Engineer: The target is the DUF6974 domain-containing protein from unclassified Rhodobacter.
Target sequence: MAATLINITTQRFASEADMQLRDLRFAKHSDTYLPRLKKAGLIKWTVVRVWNTETKTTYKHIFEYENAESFHNCAPIWKEMSEIVFAGIDVKISADRGIVAEEYIL
Starting antibody, heavy-chain then light-chain, each numbered sequentially from its first residue: VH: QVQLLESGGGLVQPGGSLRLSCAASGFDFDDYSMSWVRQAPGKGLEWVSGIDWDYYNPYYADSVKGRFTISRDNSKNTLYLQMNSLRAEDTAVYYCARGFPYGGLLNTFRYWGQGTLVTVSS VL: QSVLTQPPSASGTPGQRVTISCSGSSSKSEYVFLSWYQQLPGTAPKLLIYKGDKRASGVPDRFSGSKSGTSASLAISGLQSEDEADYYCSAWDLLKAIRVFGGGTKLTVL

Here is the predicted structure of the unmutated complex.
């Protein structure tokens, strides 16, 4: 199914250690949350480690949802997971949300 | 009990400013996106502005963009609307409204305040 | 401009079924999370229907909603005098990232 709504979340960690701790916690809990997110309508999750920043401690996450309802239904799952994964981690998070306007498959 | 209490309305001249507040109680304010909806006398409902629960992204109707600023203070359980460069057509009762938890601005409005009247008159 | 069009008025007698339409006019807008609100004179709006066809808690089952494409409908069966009010549809316009209300329908119970 093609995505209609994209969320791009930026996570700027204060340190490599905070980033590594996030990665370890996600790996520990992924089997619990990924199936629930899929059922709620998350199609694809891409994690980008940004290379052209001063500290290299930034992720950009690209979340592709079936539709706006899927985005809404995933929200409580994200909240539950984020409370476990980011506990005690020094990170600044922001998000950009939009609808797919054009797509070129080559 | 969910309660939303608007304040800060009043009479103001065109070009003037007002700041509206909405005091919230009876729920975890941090978990909800919030909106302002207005109703001019004898007219219908018009959505004015909203703010996300998780990263506080603001959204505005075209009629108020650049003049109004929405904000929230989660430590005080309060939603704000700063209204600048007011015009006669901004005259309305202003409601604050809350939807279901975690729903963002795609949410519906389950709870409404009583409204506060803003009159812009020369 | 995003527009949800409603008839300005509707009427019925007690016990009848009344429907109120709501239609989108923007050719490229995608309206989602359609909802219906009742507003009694001098009061704040009250949520009746959300997600097109789901009743809010405490709303009698004689109120029902439906949605098909860019059109939606609120139905009130077993009409009662207390149903005399203004009714608004609302949806989020995904393309413009705004919430839109219809112009409202004044329901008179004869």
């Amino acid at each position: 199914m093609a995505a209609t709504l994209i969320n791009i979340t930026t996570q700027r960690f204060a340190s490599e250690a905070d980033m590594q701790l996030r990665d370890l916690r996600f790996a520990k809990h992924s089997d619990t949350y990924l199936p629930r997110l899929k059922k709620a309508g998350l199609i694809k999750w891409t994690v980008v480690r940004v290379w052209n920043t001063e500290t290299k401690t930034t992720y950009k996450h690209i979340f592709e949802y079936e539709n706006a309802e899927s985005f809404h239904n995933c929200a409580p799952i994200w909240k539950e997971m984020s409370e476990i994964v980011f506990a005690g981690i020094d990170v600044k998070i922001s998000a950009d949300r939009g609808i797919v306007a054009e797509e070129y498959i080559l | 009990q969910v309660q939303l209490l608007e304040s800060g309305g009043g009479l103001v001249q065109p070009g003037g400013s007002l700041r509206l507040s909405c005091a919230a109680s009876g729920f975890d304010f941090d978990d909800y996106s919030m909106s302002w909806v207005r109703q001019a006398p004898g007219k219908g409902l018009e959505w004015v502005s909203g703010i996300d629960w998780d990263y506080y992204n603001p959204y505005y109707a075209d009629s108020v963009k650049g003049r109004f600023t929405i904000s929230r203070d989660n430590s005080k359980n309060t939603l704000y609307l700063q209204m600048n460069s007011l015009r006669a057509e901004d005259t309305a009762v202003y409601y604050c409204a809350r939807g279901f938890p975690y729903g963002g601005l795609l949410n519906t409005f389950r709870y409404w305040g009583q409204g506060t009247l803003v009159t812009v008159s020369s | 401009q995003s527009v949800l069009t409603q008839p300005p008025s509707a009427s019925g007698t007690p016990g009848q079924r009344v429907t109120i339409s709501c239609s989108g006019s923007s050719s490229k807008s995608e309206y989602v999370f359609l909802s219906w609100y009742q507003q009694l004179p001098g009061t704040a709006p009250k949520l009746l229907i959300y997600k097109g066809d789901k009743r809010a808690s405490g709303v009698p089952d004689r109120f029902s909603g439906s949605k098909s494409g860019t059109s939606a409908s609120l139905a009130i069966s077993g009409l009662q005098s207390e149903d005399e009010a203004d009714y608004y549809c609302s949806a989020w316009d995904l393309l413009k990232a705004i919430r839109v209300f219809g112009g409202g329908t004044k329901l008179t119970v004869l």
Structures and binding outcomes here are all computed estimates drawn from modelled interfaces; nothing has been measured.
First design: Y55K in heavy-chain CDR-H2 with L106F in heavy-chain CDR-H3. What verdict would you give the pair for binding the target?

Analyst: Unfavourable; predicted binding goes down, and the starting antibody remains the running best. Y55K trades an aromatic ring for a positive charge, while L106F enlarges a greasy side chain. The model finds no dependable placement for either position before or after, so the contacts can't explain the drop or divide the blame.

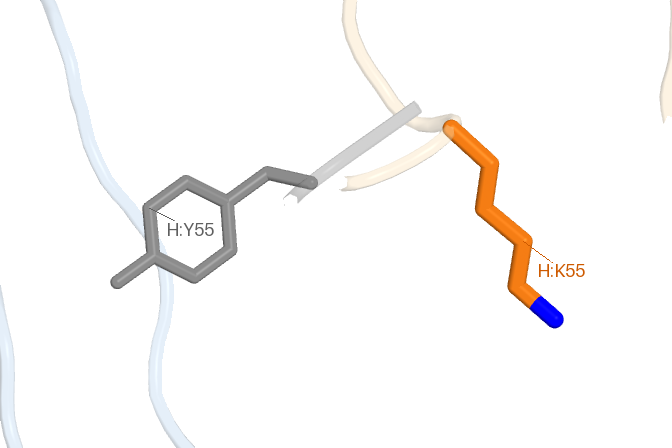
Heavy-chain Y55K, with the old side chain gray and the new one orange; target residues would be blue, but none is close enough to be drawn. Throughout, dashed lines are the polar contacts of just the one model drawn; the description keeps to bonds found in a majority of the models.

Engineer: I only have budget for variants that improve binding. Do heavy-chain D52G, in CDR-H2, and G103N, in CDR-H3, qualify together?

Analyst: They don't; predicted binding goes down, and the start is still the running best. D52G removes a negative charge and G103N adds a polar side chain where there was none. Again neither site has a trustworthy contact in either model, so the cause stays open.

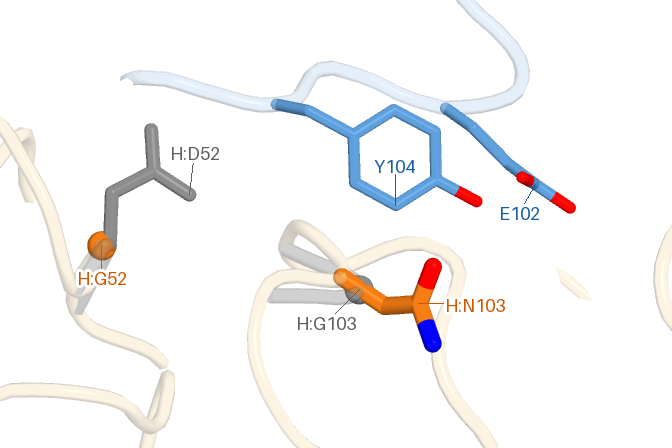
Heavy-chain D52G and G103N, shown with the target's E102 and Y104.

Engineer: If you have time, could you check whether heavy-chain G104H, in CDR-H3, gives the target a stronger partner than the running best?

Analyst: Yes, a stronger partner by prediction, so H104 is carried forward. G104 had no reliable contact; H104 now rests against the target's F71, a helix residue. The likely reason is that glycine has no side chain to offer, whereas histidine brings a ring that can sit against another ring.

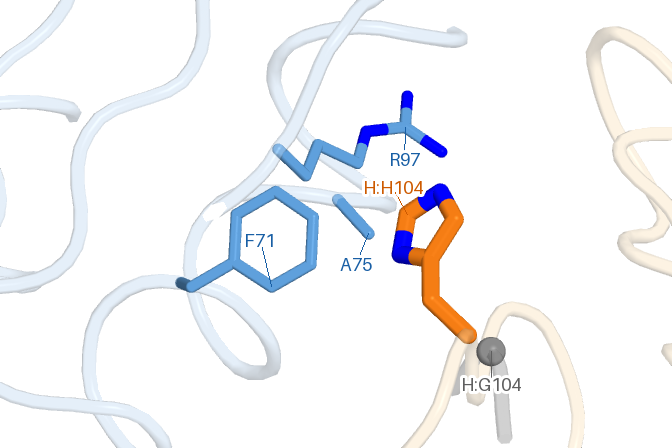
Heavy-chain G104H beside the target's F71, A75 and R97.

Engineer: Now three edits at once on the H104 design: heavy-chain Y55G and N57D, both in CDR-H2, and light-chain E30V in CDR-L1. Keep the variant or drop it?

Analyst: Drop it; predicted binding suffers badly, and the H104 design stays the running best. There, heavy-chain Y55 lies over the target's I93, S94 and A95, and the N57 side chain hydrogen-bonds to the backbone of A95. Light-chain E30 has no steady contact. In the variant none of the three new residues is placed reliably. Losing the tyrosine's broad surface probably hurts, but the three edits can't be separated.

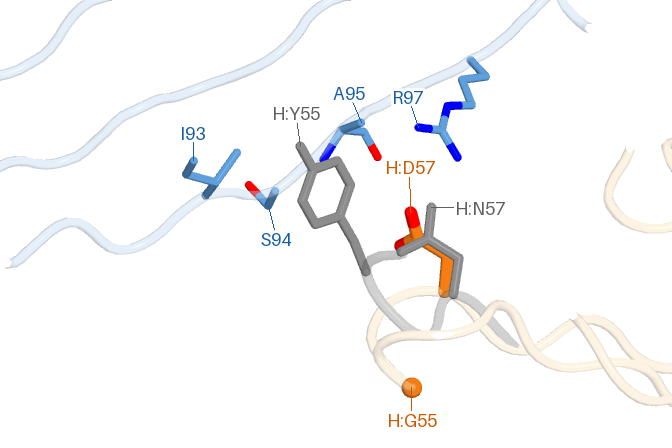
Heavy-chain Y55G and N57D, with the variant laid onto the earlier design's pose, near the target's I93, S94, A95 and R97.

Engineer: Sort heavy-chain D54V, in CDR-H2, into one of three bins: stronger binder, weaker binder, or no change.

Analyst: Weaker binder, by a large predicted margin; D54 stays in the running best. D54 forms a salt bridge with the target's R97, and V54 has no dependable contact. This is a single edit, so the inference is fairly direct: valine has no charge with which to answer an arginine.

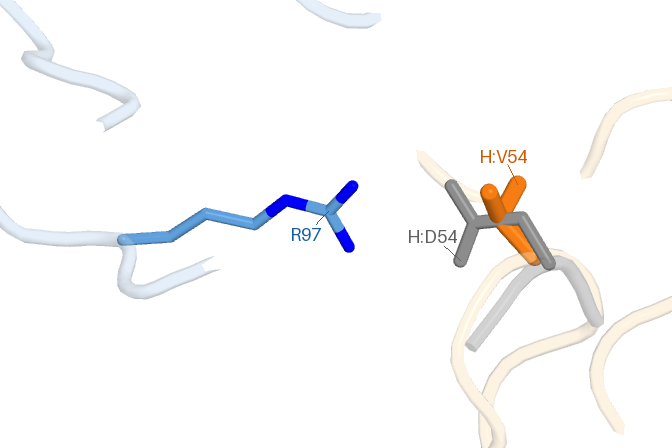
Heavy-chain D54V, with the variant laid onto the earlier design's pose, near the target's R97.

Engineer: What verdict would you give heavy-chain H104E, which changes the histidine we just gained?

Analyst: Unfavourable; predicted binding goes down, and H104 stays. The contacts alone would not have told you so: E104 still touches the target's F71 and adds a salt bridge with R97. One possible reason is that a charged side chain suits the ring of F71 less well than histidine does, with R97 already paired to heavy-chain aspartates.

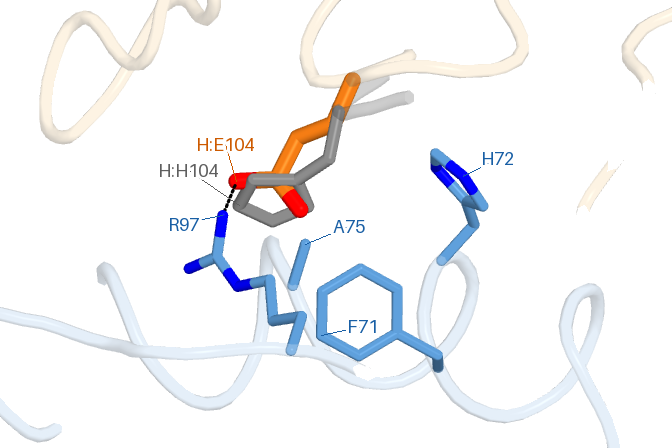
Heavy-chain H104E among the target's F71, H72, A75 and R97.

Engineer: Budget question again, improvements only. Does heavy-chain D52Y in CDR-H2 qualify when combined with light-chain L94Y in CDR-L3?

Analyst: It doesn't; predicted binding falls a long way, and the running best is unchanged. Heavy-chain D52 makes a salt bridge with the target's R97, and light-chain L94 sits against A68 and I99. Neither tyrosine is placed with any certainty. Losing the negative charge opposite R97 is a plausible cause, though this pair can't show how much L94Y adds.

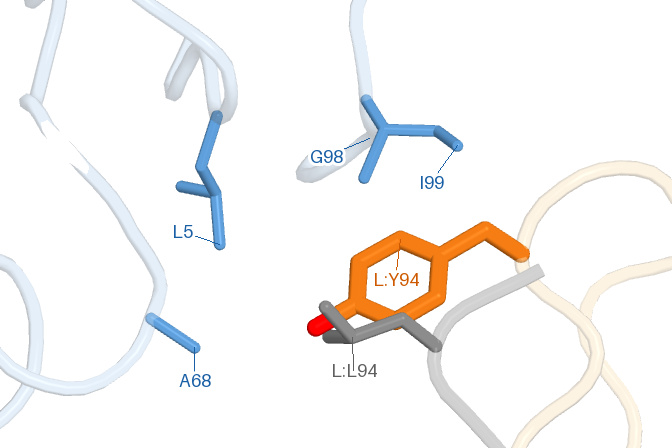
Light-chain L94Y near the target's L5, A68, G98 and I99.

Engineer: Does light-chain L95N, in CDR-L3, give the target a stronger partner than the running best?

Analyst: No, a roughly equivalent one by prediction, so L95 stays. Both L95 and N95 touch the target's I99. Elsewhere, heavy-chain H104 picks up R97 and heavy-chain L106 picks up F71, yet the overall estimate hardly moves. Perhaps those gains offset the poorer match of a polar asparagine to a greasy isoleucine.

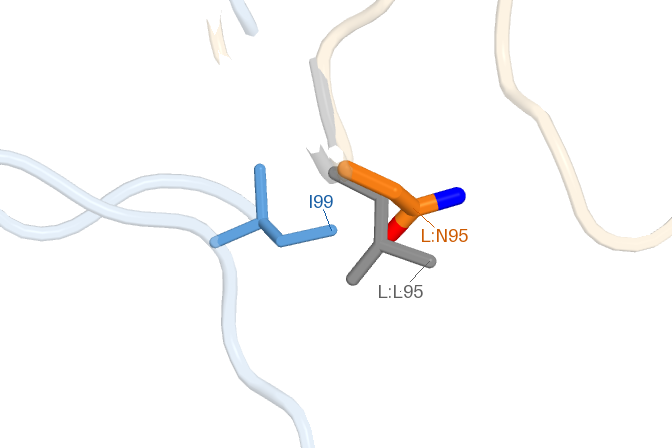
Light-chain L95N beside the target's I99.

Engineer: Heavy-chain D52G again, this time alone and on the H104 design. Keep it or drop it?

Analyst: Drop it; predicted binding suffers heavily, and D52 stays. With no second edit to share the blame, the loss belongs to this position. D52 has a salt bridge with the target's R97; G52 has no side chain to make one, and the model no longer places it reliably.

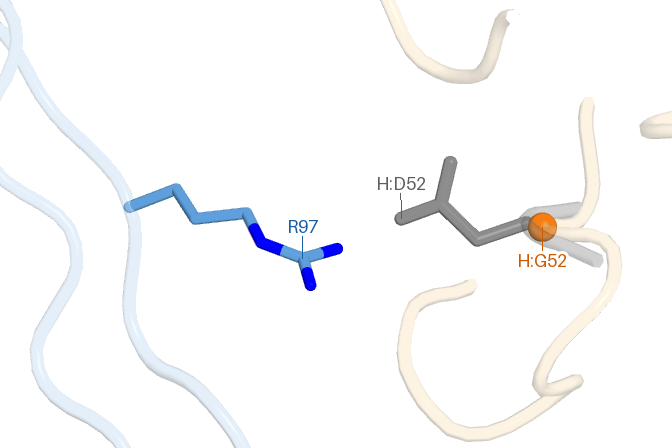
Heavy-chain D52G, with the variant laid onto the earlier design's pose, near the target's R97.

Engineer: Heavy-chain D54E keeps the negative charge but lengthens the side chain. Stronger, weaker, or no change?

Analyst: Weaker binder, again by a large predicted margin; the running best keeps D54. The salt bridge from D54 to the target's R97 has no dependable counterpart in the E54 model. Since the charge is the same, the extra length is the likely problem: this spot seems to need the shorter acid.

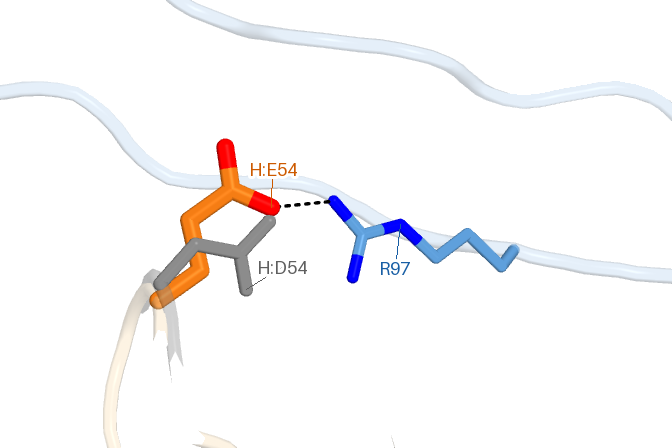
Heavy-chain D54E near the target's R97.

Engineer: What verdict for heavy-chain Y55F in CDR-H2 together with L106Y in CDR-H3?

Analyst: Unfavourable; predicted binding goes down, and both original residues stay. Y55 covers the target's I93, S94 and A95, while L106 sits against A68. Neither replacement has a reliable contact. Y55F removes only a hydroxyl and L106Y puts a larger, more polar side chain on a nonpolar neighbour, so either could contribute; the pair doesn't say which.

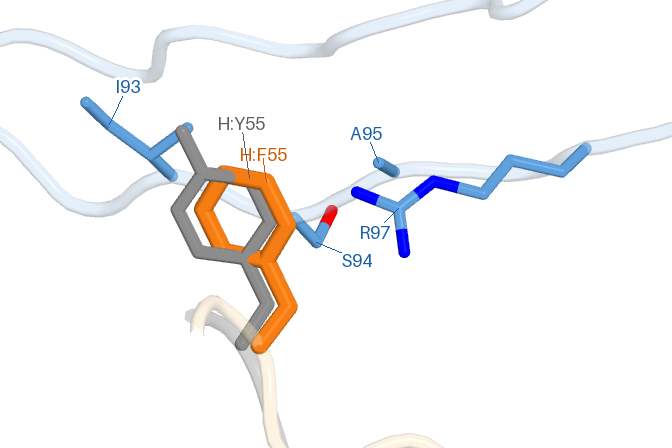
Heavy-chain Y55F near the target's I93, S94, A95 and R97.

Engineer: Does light-chain E30F, in CDR-L1, qualify as an improvement?

Analyst: It doesn't; predicted binding is about flat, so E30 stays. E30 has no steady contact with the target, whereas F30 reaches I99, and heavy-chain H104 also gains a contact with R97. The contacts don't explain why these additions bring no benefit. An extra touch on the target isn't automatically a stronger predicted binder.

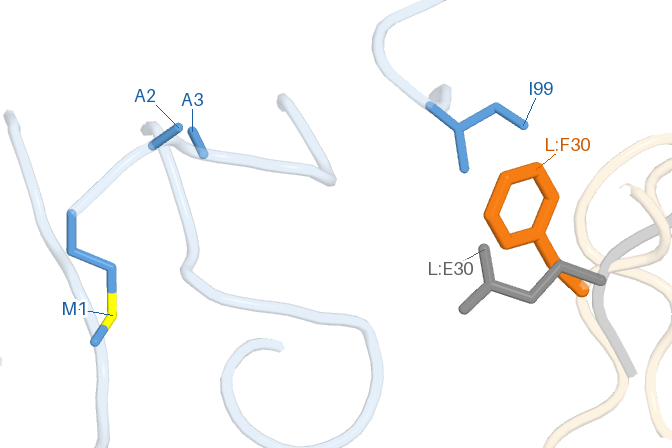
Light-chain E30F near the target's M1, A2, A3 and I99.

Engineer: Another triple: heavy-chain Y56L in CDR-H2, heavy-chain P101E in CDR-H3 and light-chain L95W in CDR-L3. Is it a stronger partner than the running best?

Analyst: Yes, a stronger partner by prediction, and all three edits are carried forward. Light-chain L95 touches the target's I99; W95 keeps that contact and adds A101, plausibly because its side chain is larger and still nonpolar. Heavy-chain positions 56 and 101 have no steady contact before or after. That makes W95 the visible change, but not the proven source of the gain.

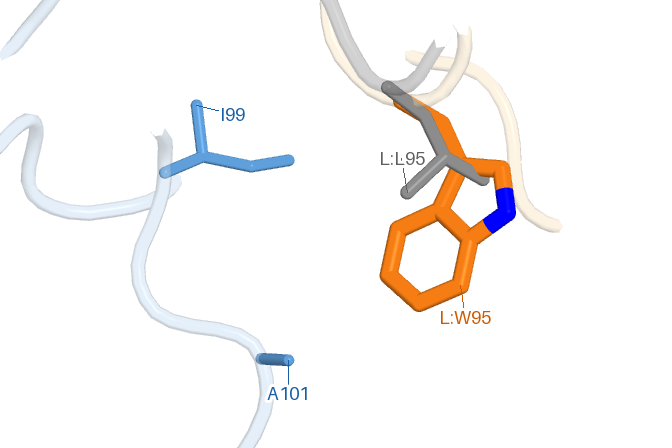
Light-chain L95W beside the target's I99 and A101.

Engineer: On that new running best, would you keep or drop heavy-chain D54E combined with light-chain F33T, in CDR-L1, and light-chain W95M?

Analyst: Drop it; predicted binding suffers badly, and D54, F33 and W95 stay. Here E54 does keep a salt bridge with the target's R97. Light-chain F33, however, covers A68, E69 and H72, and T33 holds none of them steadily. M95 keeps I99 but loses A101. Losing phenylalanine's large aromatic surface probably matters, though D54E was also costly alone, so the blame remains shared.

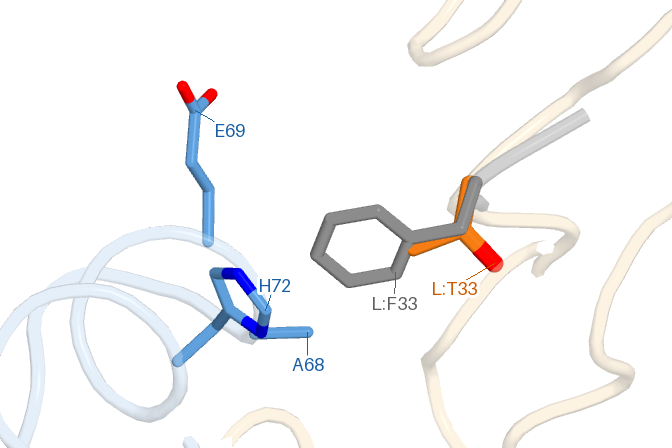
Light-chain F33T near the target's A68, E69 and H72.

Engineer: Heavy-chain Y102M, in CDR-H3: stronger binder, weaker binder, or no change?

Analyst: Stronger binder, by prediction, so M102 joins the running best. Both Y102 and M102 sit against the target's P76 and K79. Around them, heavy-chain D31 gains K79 and heavy-chain W53 gains A75, while H104 gives up a hydrogen bond to R97. Perhaps flexible, nonpolar methionine lets its neighbours settle better against this helix.

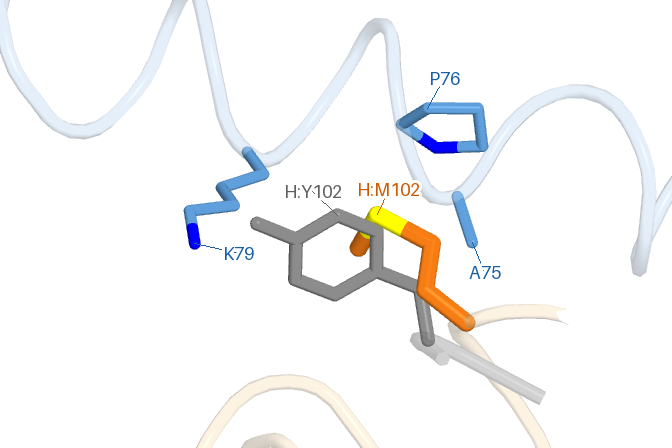
Heavy-chain Y102M near the target's A75, P76 and K79.

Engineer: What verdict for three heavy-chain CDR-H2 edits together, D52E, D54G and Y55S?

Analyst: Unfavourable; predicted binding drops sharply, and the running best is unchanged. E52 keeps a salt bridge with the target's R97, but G54 loses its own. S55 gives up I93, S94 and A95 for a marginal touch on R97, and N57's hydrogen bond to the A95 backbone goes too. Heavy-chain E101 gains H72, which evidently doesn't compensate. The likely reason is lost charge and lost aromatic surface together, in proportions this design can't settle.

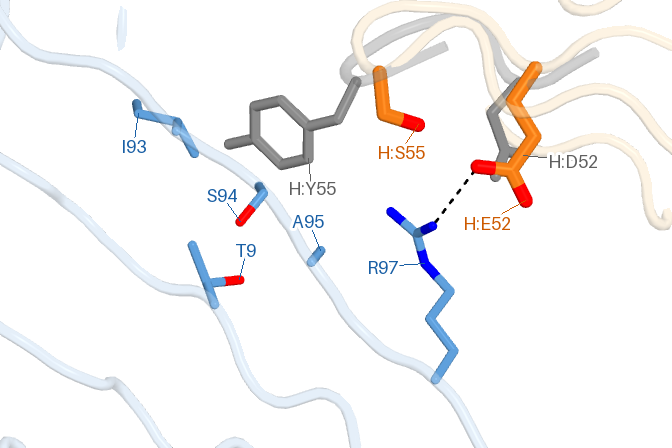
Heavy-chain D52E and Y55S near the target's T9, I93, S94, A95 and R97.

Engineer: Does heavy-chain W53L in CDR-H2, paired with light-chain A56P in CDR-L2, qualify as an improvement?

Analyst: It doesn't; predicted binding falls a long way, and W53 and A56 stay. W53 lies against the target's A75 and K79, and L53 keeps no steady contact. Light-chain position 56 touches nothing steadily either way. Heavy-chain N107 gains H72, but N57 loses its bond to A95. Leucine's smaller, non-aromatic side chain is the likelier culprit, although A56P isn't excluded.

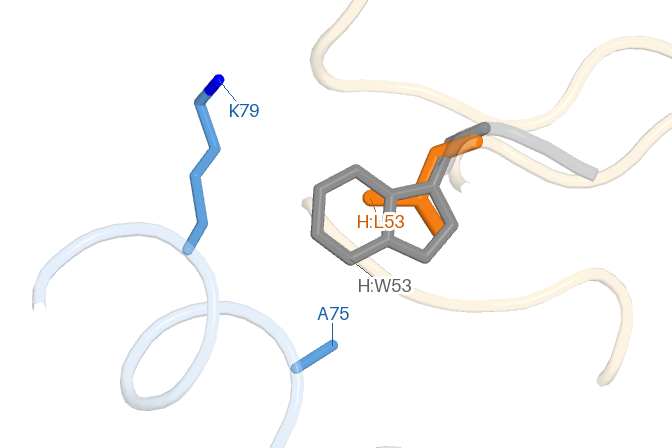
Heavy-chain W53L near the target's A75 and K79.

Engineer: Light-chain A56P returns, now with heavy-chain R110A in CDR-H3 and with W53 intact. Stronger partner than the running best?

Analyst: Yes, a stronger partner by prediction, and both edits are carried forward. Neither position touches the target steadily before or after, so any effect is presumably indirect. Heavy-chain N107 gains H72 and light-chain V32 gains A68, but the contacts don't show which edit is responsible.

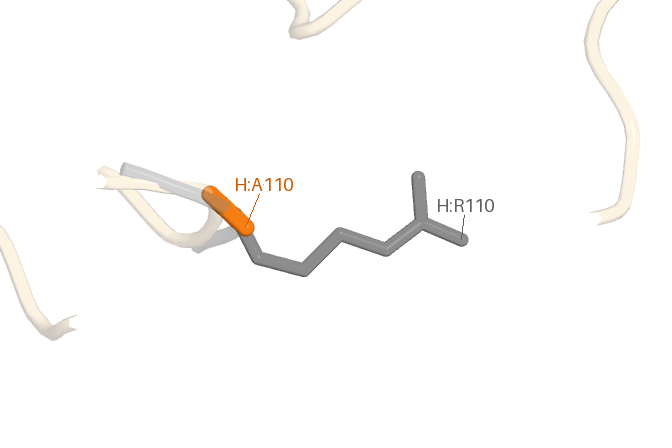
Heavy-chain R110A; no target residue is close enough to be drawn.

Engineer: So which design is the overall best, and how does it compare with the start?

Analyst: It is this last one, predicted to be far better than the start. It carries heavy-chain Y56L, P101E, Y102M, G104H and R110A, plus light-chain A56P and L95W.
Overall best, heavy-chain then light-chain: VH: QVQLLESGGGLVQPGGSLRLSCAASGFDFDDYSMSWVRQAPGKGLEWVSGIDWDYLNPYYADSVKGRFTISRDNSKNTLYLQMNSLRAEDTAVYYCARGFEMGHLLNTFAYWGQGTLVTVSS VL: QSVLTQPPSASGTPGQRVTISCSGSSSKSEYVFLSWYQQLPGTAPKLLIYKGDKRPSGVPDRFSGSKSGTSASLAISGLQSEDEADYYCSAWDLWKAIRVFGGGTKLTVL

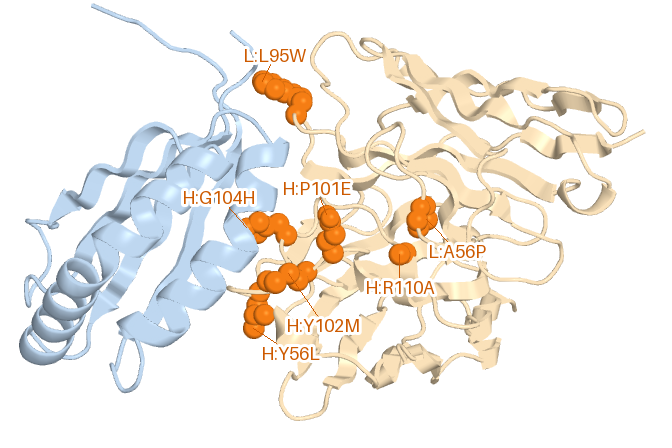
The whole final complex, with the target pale blue, the binder pale orange, and the side chains that differ from the start as orange spheres.

Engineer: What does this target want from a binder?

Analyst: Above all, the predictions favor a negative charge opposite the target's R97. Heavy-chain D52 and D54 both supply it, and removing either alone is costly. Aspartate is the safe choice: D54E is heavily penalised alone, even though a later combination keeps its salt bridge. D52E appears only in a combination that fares badly, so it remains unresolved.

Next comes aromatic surface. Heavy-chain W53 serves A75 and K79, Y55 serves I93, S94 and A95, and light-chain F33 serves A68, E69 and H72. Every design that replaces one of them is predicted to be worse, though always alongside other edits, so keeping them is prudent rather than proven.

In heavy-chain CDR-H3, histidine at 104 suits F71 better than glycine or glutamate, and methionine at 102 is favored over tyrosine against P76 and K79. L106 is best left alone, since both aromatic replacements come in losing pairs. In the final model heavy-chain D31 also forms a salt bridge with K79, but it is never varied.

On the light-chain, nonpolar L94 and W95 cover the patch around A68, I99 and A101. Position 95 looks more tolerant: asparagine is neutral there, and tryptophan arrives within a winning triple.

What to avoid is trading those aspartates for neutral residues, shrinking the aromatics, or counting contacts as proof. H104E and E30F both add contacts without improving predicted binding.